Binding a Rieske domain-containing protein with a nanobody

An arginine on a target loop stood out at this site, met by two tyrosines and an aspartate from the starting nanobody. The target was a Rieske domain-containing protein from Alphaproteobacteria. All structures and binding effects described here were predicted by computation, and none was measured in a laboratory.

Target sequence: MSDAWKSYRGAPAEGAILCDAHDIGEGSLKSIKFGPADFPILIVRSAGTLAAYVNACPHQYLPLDHRGDNVLSADGTVLRCTNHSAGFRVQDGIGVEGLGLNCALDAIPIVVDDDGQIRVHGASAH

Starting nanobody: QVQLVESGGGLVQVGGSLRLSCVVSGSVSGLPGVGWYRQAPGKRREMVADIYLFGKLEYAGSVKGRFTISRDNAKKTSYLQMNNVKPEDTGVYYCRLDFRGNYWGQGTQVTVSS

Here is the predicted structure of the unmutated complex.
Amino acid sequence: MSDAWKSYRGAPAEGAILCDAHDIGEGSLKSIKFGPADFPILIVRSAGTLAAYVNACPHQYLPLDHRGDNVLSADGTVLRCTNHSAGFRVQDGIGVEGLGLNCALDAIPIVVDDDGQIRVHGASAH
Amino acid sequence: QVQLVESGGGLVQVGGSLRLSCVVSGSVSGLPGVGWYRQAPGKRREMVADIYLFGKLEYAGSVKGRFTISRDNAKKTSYLQMNNVKPEDTGVYYCRLDFRGNYWGQGTQVTVSS
């Protein structure tokens, strides 16, 4: 998993609490603006995956949900940019449709802690 | 690979204006986070102005109201407009890019003369 998410000013620190995992049901998204920089995070729960991404489409760096809530595909496998014809795989953020091809979202590593909070977990071994 | 080249530095009189440019080249699709930093002799490098992801702006208190950061994504260029300059603005100015890594330019000297 890439450390690209850390390179942006205002990114959450390792161990930061993003939200309660109960706020995100199956087949759902949560858009968060984190900290004083309003750092844009998108969290998705679908098909046994709970994943977080920097909420910025790599073409113009607009939020995927900028124009509305219709981000998650009907089968729950693709995150679509609401501004462009770009789709990214829910599991790993790899571009799989349209303008997403040869691109990827910046993944934020997360865990759910013992208190049910979603927490940034960037200390994975290589 | 990504390269940042600053230009526009030089000598400027107190109260004058100067515009710095930072041209970004290489494998970049845009400018998601850009900033300008400066370092005076014997001092630590300090933030002057930042544009965060999605365009939120931050300025150092000492330059607020006098300096303006901007970017042109089509030209892959960021700018620092320096107005009403003061002797304490003297230093080497560096541009920074946050794009799947952190990149710095080589710096451009600004010298404010009385």
């Amino acid at each position: 998993m890439s450390d690209a998410w850390k390179s942006y000013r205002g990114a959450p620190a390792e161990g930061a609490i993003l939200c309660d995992a109960h706020d995100i049901g199956e087949g759902s998204l949560k858009s968060i603006k984190f900290g004083p920089a309003d750092f844009p995070i998108l969290i998705v729960r679908s098909a046994g995956t709970l994943a977080a991404y920097v909420n910025a489409c790599p073409h113009q760096y607009l939020p995927l949900d900028h124009r509305g809530d219709n981000v998650l595909s009907a089968d729950g496998t693709v995150l679509r940019c609401t501004n462009h014809s770009a789709g990214f795989r829910v599991q790993d953020g790899i571009g799989v449709e349209g303008l997403g091809l040869n691109c990827a979202l910046d993944a934020i590593p997360i865990v759910v802690d013992d208190d049910g909070q979603i927490r940034v977990h960037g200390a994975s071994a290589h | 690979q990504v390269q940042l080249v600053e230009s526009g530095g030089g000598l400027v009189q107190v109260g004058g204006s100067l515009r710095l440019s930072c041209v970004v080249s290489g494998s970049v699709s845009g400018l998601p986070g850009v900033g300008w930093y400066r370092q005076a002799p014997g001092k630590r490098r300090e933030m002057v102005a930042d544009i965060y992801l999605f365009g939120k702006l931050e300025y150092a208190g000492s330059v607020k109201g006098r300096f303006t950061i901007s970017r042109d994504n089509a030209k892959k260029t960021s700018y620092l407009q320096m107005n009403n300059v003061k002797p304490e603005d003297t230093g080497v100015y560096y541009c920074r890019l946050d794009f799947r890594g952190n990149y710095w330019g080589q710096g451009t000297q600004v010298t404010v003369s009385s």

Numbering is sequential along each chain and follows no antibody scheme. Besides that arginine, Arg9, the target offered a largely nonpolar surface including Tyr8, Pro40, Ala56 and Tyr61, and an acidic loop residue, Asp106. The nanobody engaged the site mainly through its variable loops, CDR1, CDR2 and CDR3. Each candidate was made by substituting binder residues in the running best, initially the starting nanobody, and was compared with it.

1. P32L+D50L+F54V changed CDR1 Pro32, which lay against target Tyr8 and Tyr61, and two CDR2 residues: Asp50, salt-bridged to target Arg9, and Phe54, resting on target Pro40, Leu62 and Pro63. Predicted affinity was much lower. No reliable binding arrangement emerged. Leucine may have been a poor neighbor for a charged arginine, but the three effects could not be separated.

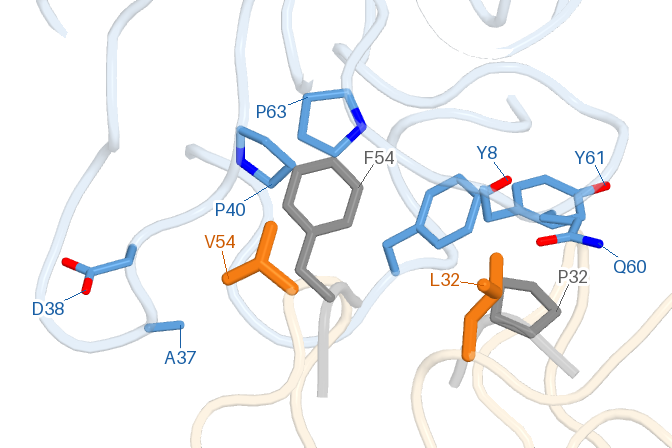
F54V and P32L near target Tyr8, Pro40 and Tyr61, with old side chains gray, new ones orange and target residues blue. Dashes in these pictures mark polar contacts in a single prediction; only those that persist from model to model count as bonds in the text.

2. F54W+E58F+G101R enlarged the ring on target Pro40, replaced CDR2 Glu58 at the fringe of target Arg9, and altered CDR3 Gly101, whose backbone hydrogen-bonded to target Ser7. The modelled interface deteriorated. The binder's placement was uncertain, leaving added bulk as only a possible cause.

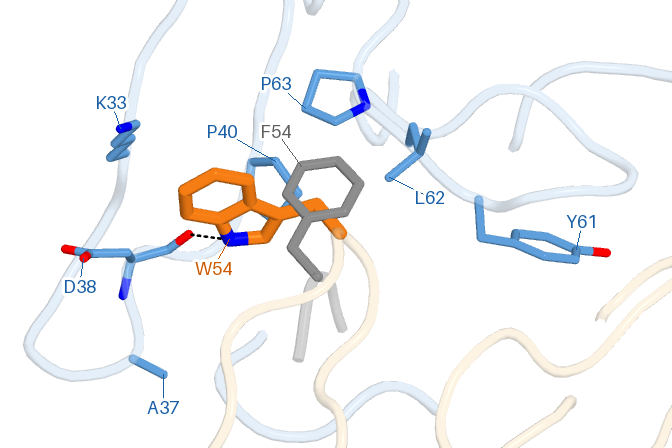
F54W beside target Pro40, Leu62 and Pro63.

3. D50S+F54Y+R96K altered the salt bridge to target Arg9, the ring on target Pro40, and CDR3 Arg96, whose positive charge lay near that same arginine. Predicted affinity was essentially unchanged, and the starting design was kept. Binder Ser50 only grazed target Arg9, Tyr54 met target Lys33, Pro40 and Pro63, and Lys96 made no lasting contact. Reduced repulsion may have offset the lost salt bridge.

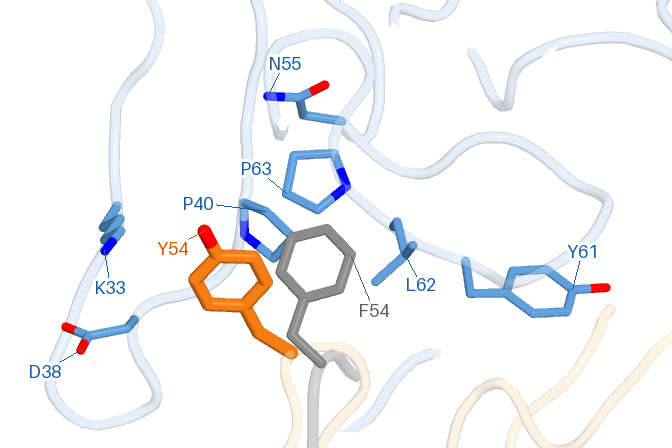
F54Y among target Lys33, Pro40 and Pro63.

4. K56Y+D98I+G101K changed binder Gly101 along with CDR2 Lys56 and CDR3 Asp98, hydrogen-bonded to the target backbone at Pro36 and Arg9 respectively. The combination was computed to be strongly unfavorable. Its contacts could not be assigned, though an isoleucine side chain cannot hydrogen-bond, which may have contributed.

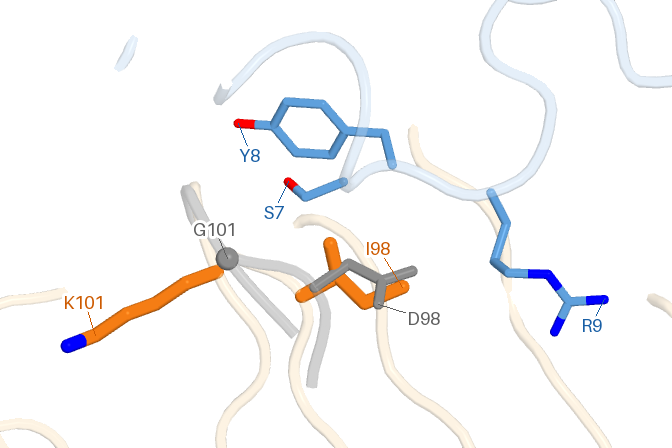
D98I and G101K by target Ser7, Tyr8 and Arg9.

5. S29I+L53I+R96T replaced CDR1 Ser29, bonded to the backbone of target Pro58; CDR2 Leu53, nestled against target Pro40, Ala56 and Tyr61; and binder Arg96, near target Arg9. This candidate was expected to be a weaker binder. Without a dependable structure, no single substitution could be blamed.

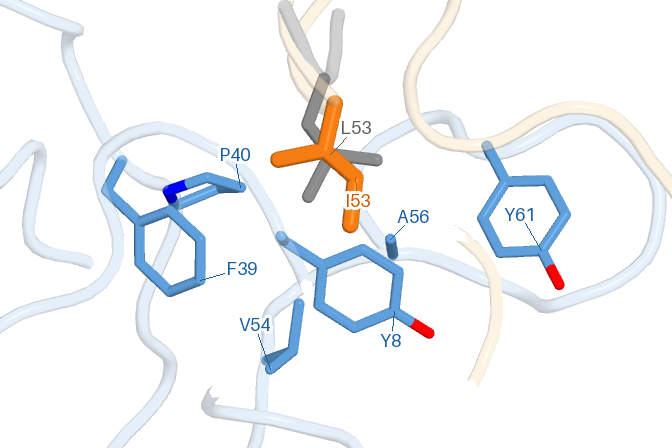
L53I among target Pro40, Ala56 and Tyr61.

6. P32Y+F54V+R100Y changed the binder's nonpolar contacts at Pro32 and Phe54, plus CDR3 Arg100, which touched target Ala4, bonded to the backbone of target Ala104 and paired with target Asp106. The modelled interface deteriorated sharply. The complex was poorly defined, and losing the charge pair was one plausible cause.

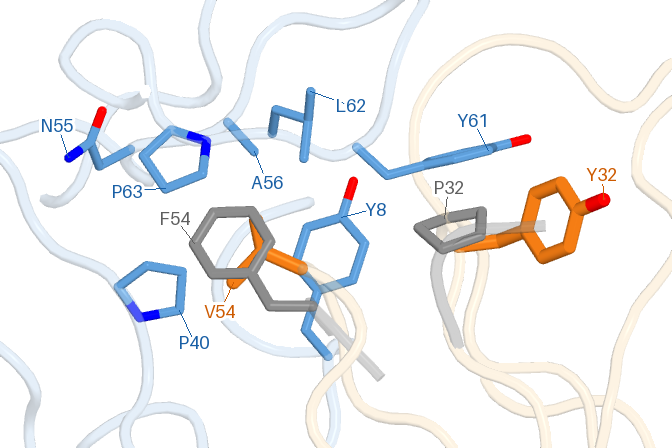
F54V and P32Y near target Tyr8, Pro40 and Tyr61.

7. G30A+E58D+D98H altered binder Gly30 and Glu58, which skimmed target Tyr61 and Arg9 respectively, and binder Asp98, which lay along target Ser7 to Arg9. Predicted affinity was lower. No trustworthy contacts were available to explain why.

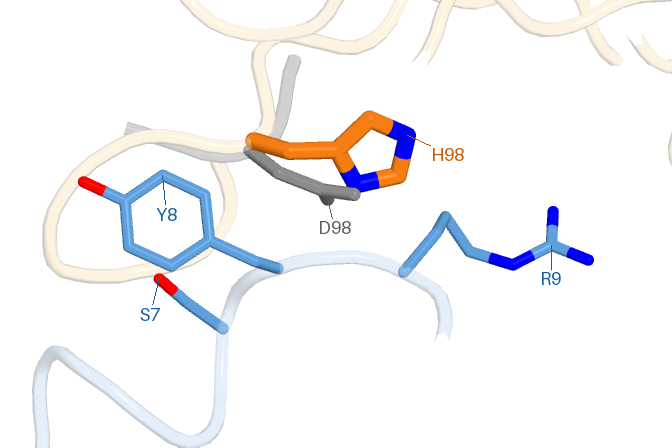
D98H alongside target Ser7, Tyr8 and Arg9.

8. S29K+L53K+R96Y exchanged the serine bonded to target Pro58, the leucine on target Pro40 and Ala56, and the arginine near target Arg9. Together they were expected to reduce affinity greatly. The binder found no clear position. Burying lysine against a nonpolar surface costs it its surrounding water, so position 53 was a reasonable suspect.

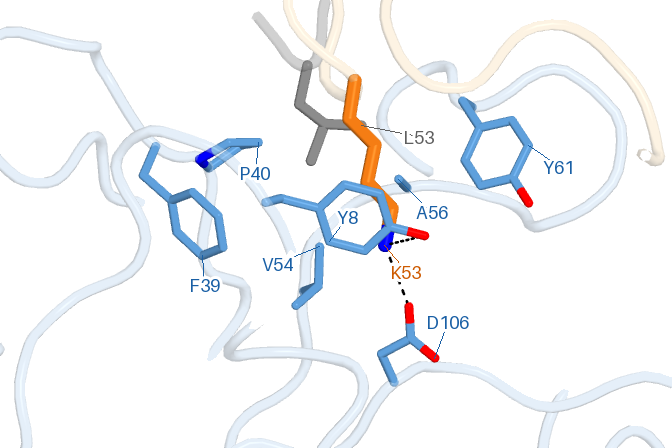
L53K near target Phe39, Pro40 and Ala56.

9. P32Y+K56L+F99K replaced binder Pro32 and CDR3 Phe99, both against target Tyr61, and binder Lys56, bonded to target Pro36. A much weaker binder was expected. The geometry remained unresolved, but leucine could not supply lysine's side-chain hydrogen bond, and packing around target Tyr61 may also have suffered.

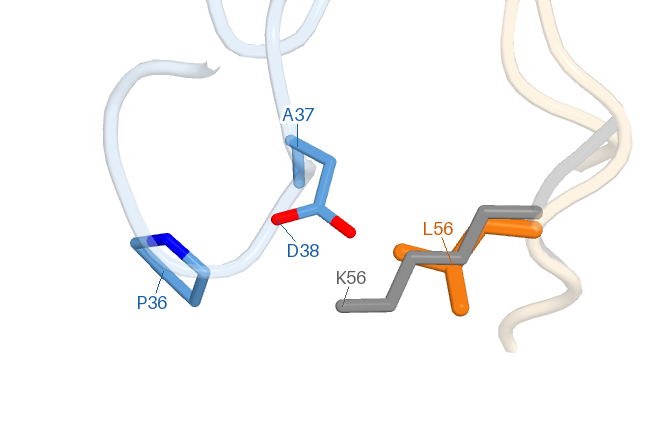
K56L beside target Pro36, Ala37 and Asp38.

10. P32A+R100G trimmed the proline on target Tyr8 and Tyr61 and removed the arginine side chain paired with target Asp106. The pair was computed to be highly unfavorable. No convincing complex was obtained. Lost contacts and more flexible loops could both have mattered.

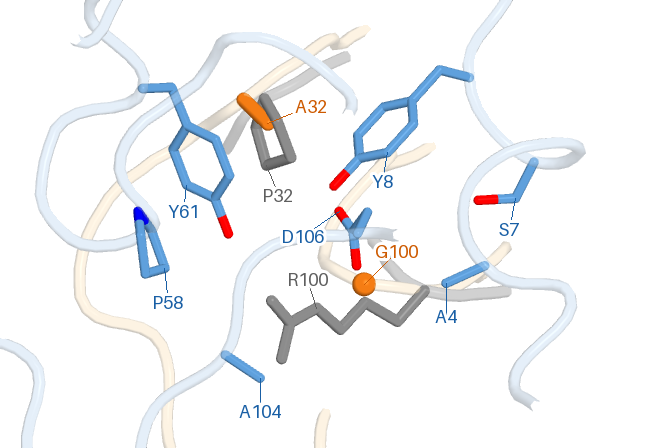
R100G and P32A with target Tyr8, Tyr61 and Asp106.

11. Y52F+F54S+D98T changed CDR2 Tyr52, which hydrogen-bonded to target Arg9 and lay against it and Ala37, together with binder Phe54 on target Pro40 and binder Asp98 along target Ser7 to Arg9. The modelled interface improved, and this became the running best. Phe52 kept the tyrosine's packing, Ser54 bonded to the backbone of target Ala37 and touched target Asp38, and Thr98 only brushed target Tyr8. Binder Ser29 gained a bond to the backbone of target His59. A small hydroxyl at 54 may have suited the exposed target loop, although it was never tested alone.

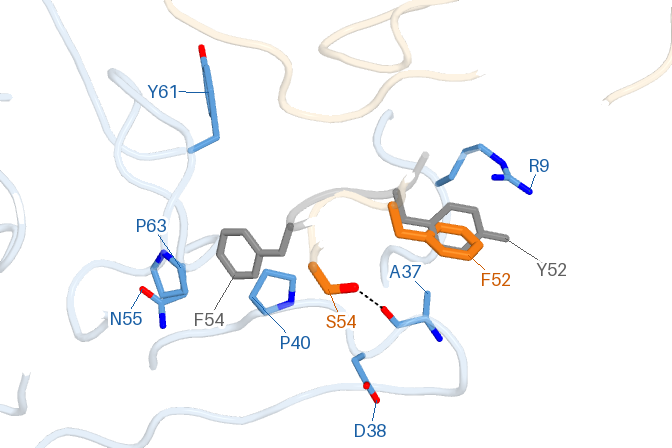
F54S and Y52F near target Arg9, Ala37 and Asp38.

12. S29R+R100M replaced the serine now bonded to target Pro58 and His59 and the arginine paired with target Asp106. Predicted affinity was far lower than for the new running best. Both new residues made only glancing contact, Arg29 with target Pro58, His59 and Cys103, and Met100 with target Ser7. The missing salt bridge was a likely contributor, since methionine offers length without charge.

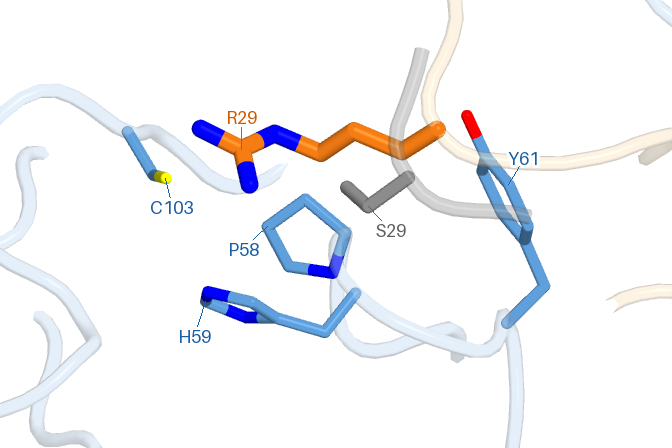
S29R by target Pro58, His59 and Cys103.

13. S29I+R100V put branched nonpolar side chains in place of the same partners of target Pro58, His59 and Asp106. This was expected to reduce affinity severely. The binder could not be placed reliably, but neither side chain could have reproduced the old polar bonds.

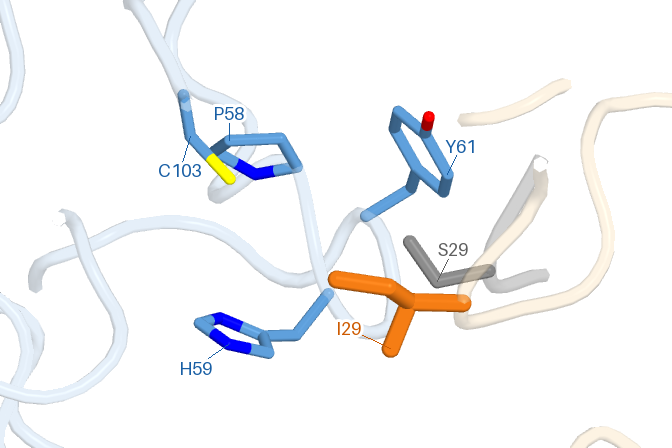
S29I, overlaid on the earlier design's pose, near target Pro58 and His59.

14. V28A+F52V+S54N altered CDR1 Val28 on target Tyr61, binder Phe52 on target Arg9 and Ala37, and binder Ser54, bonded to target Ala37. The modelled interface deteriorated markedly. Ala28 lost steady contact, Val52 scarcely reached the ring's former partners, and Asn54 bonded instead to the backbone of target Asp38. The two shortened side chains probably left gaps.

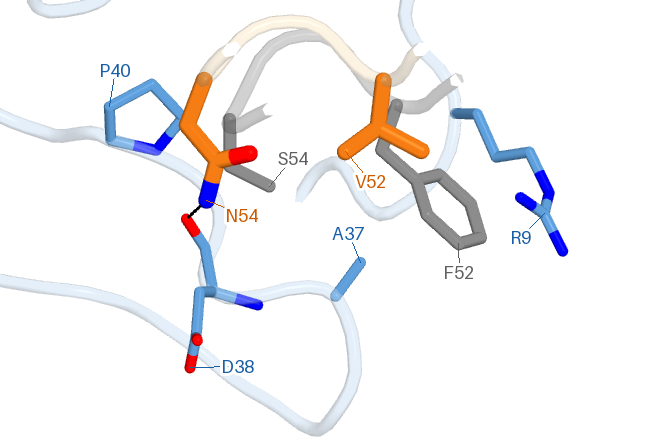
S54N and F52V beside target Arg9, Ala37 and Asp38.

15. P32I+F99Y changed two binder residues that leaned on target Tyr61. The substitutions were computed to be unfavorable. Both replacements still met that tyrosine, so the contacts did not explain the result. Proline's restraint on the shape of CDR1 may have mattered.

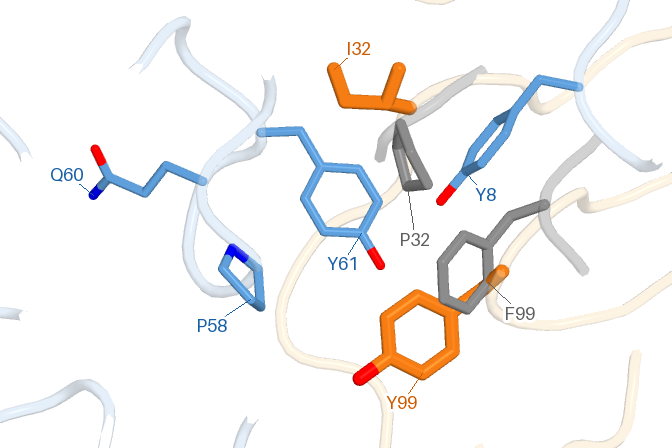
F99Y and P32I around target Tyr8 and Tyr61.

16. G30R+P32T replaced the CDR1 glycine that skirted target His59 and Tyr61 and the proline resting on the latter. This candidate was expected to be a far weaker binder. Arg30 reached target Gln60 and Thr32 stayed on target Tyr61, while binder Ser29 lost its packing against target His59. Glycine and proline have unusual backbone preferences, so replacing both may have strained the loop.

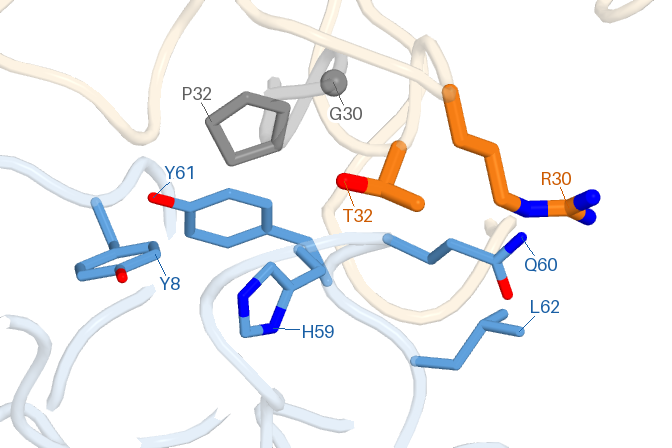
G30R and P32T near target His59, Gln60 and Tyr61.

17. G33Q+L53I changed CDR1 Gly33, which had no persistent contact, and binder Leu53, now against target Tyr8, Phe39, Pro40 and Ala56. Predicted affinity was higher, and both substitutions were carried forward. Gln33 lay along target Tyr8 and Arg9 and bonded to the latter's backbone, while Ile53 kept leucine's partners. Binder Ser29 traded its bonds to the target backbone for one to target Tyr61. The new contacts suggested that glutamine filled unused space, though its effect was not isolated.

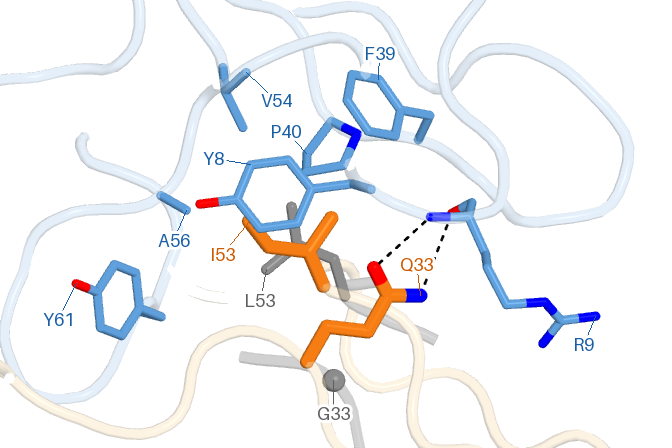
L53I and G33Q with target Tyr8, Arg9, Phe39 and Pro40.

18. S29R+T98H+F99Y exchanged the serine bonded to target Tyr61, the threonine now on target Ser7 and Tyr8, and the phenylalanine that by then only grazed target Tyr61. The combination was computed to be about neutral, so the running best stood. Arg29 lay against target His59 and Cys103, His98 bonded to the backbone of target Ser7 and touched target Tyr8 and Arg9, and Tyr99 remained peripheral. Tolerance of arginine at 29 here pointed toward R100M as the costlier substitution in candidate 12, although the backgrounds differed.

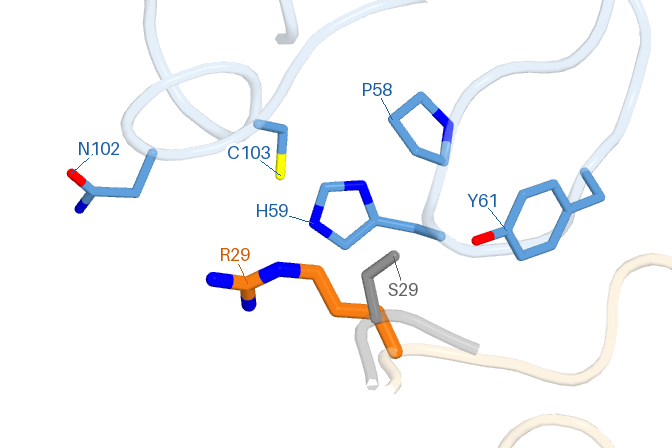
S29R beside target His59, Tyr61 and Cys103.

19. F99V+G101K+N102P altered three CDR3 residues with only faint contacts, Phe99 with target Tyr61 and the other two with target Ser7. The set was expected to enhance affinity and joined the running best. Val99 settled against target Tyr61, Lys101 stayed marginal, and Pro102 made no stable contact. Binder Arg100 gained a backbone hydrogen bond to target Ser7, and binder Ser29 returned to target His59. Valine and proline may have stiffened CDR3 in a shape suited to the site.

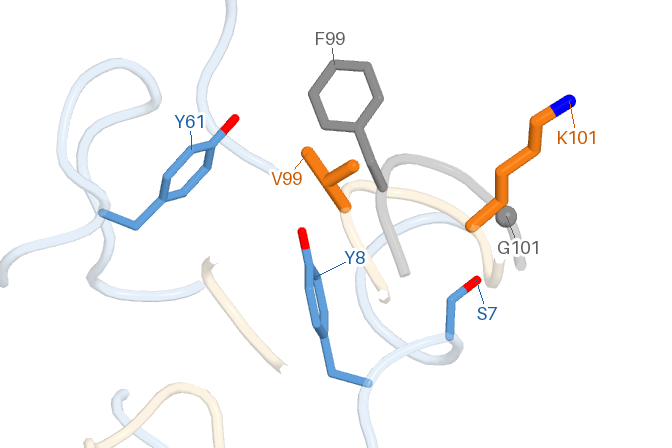
F99V and G101K near target Ser7, Tyr8 and Tyr61.

Candidate 19 was the best overall, with a confidently modelled interface and far higher predicted affinity than the start. It carried G33Q+Y52F+L53I+F54S+D98T+F99V+G101K+N102P. Both L53I and G101K had also appeared in unfavorable candidates, a reminder that a group's outcome need not apply to each member.

Final sequence: QVQLVESGGGLVQVGGSLRLSCVVSGSVSGLPQVGWYRQAPGKRREMVADIFISGKLEYAGSVKGRFTISRDNAKKTSYLQMNNVKPEDTGVYYCRLTVRKPYWGQGTQVTVSS

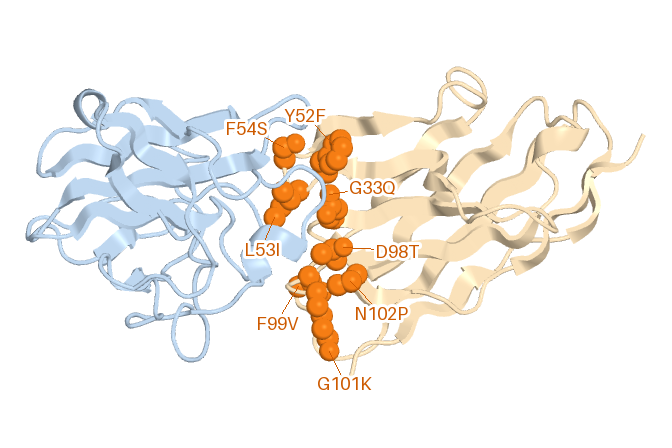
The whole final complex, with the target pale blue, the binder pale orange and side chains that differ from the start as orange spheres.

The predictions favored a binder that surrounded target Arg9, with an aromatic ring at 52 against it, glutamine at 33 bonded to its backbone, and acids at 50 and 58 paired with its charge. The acid at 50 appeared replaceable in one candidate that also changed binder Arg96 and Phe54. The target's nonpolar surface was best served by a branched aliphatic residue at 53, proline at 32 against target Tyr8 and Tyr61, and a compact valine at 99.

Around this center, the predictions favored hydrogen bonds to the target backbone from serine at 54, lysine at 56 and, less strictly, serine at 29. In CDR3 they favored an uncharged polar residue such as threonine at 98, and arginine at 100 for target Asp106. Every candidate that replaced binder Pro32, Lys56 or Arg100 had lower predicted affinity, though always with other substitutions present. With the same caution, the predictions argued against placing a charge at 53, removing the ring at 52 or replacing the glycine at 30.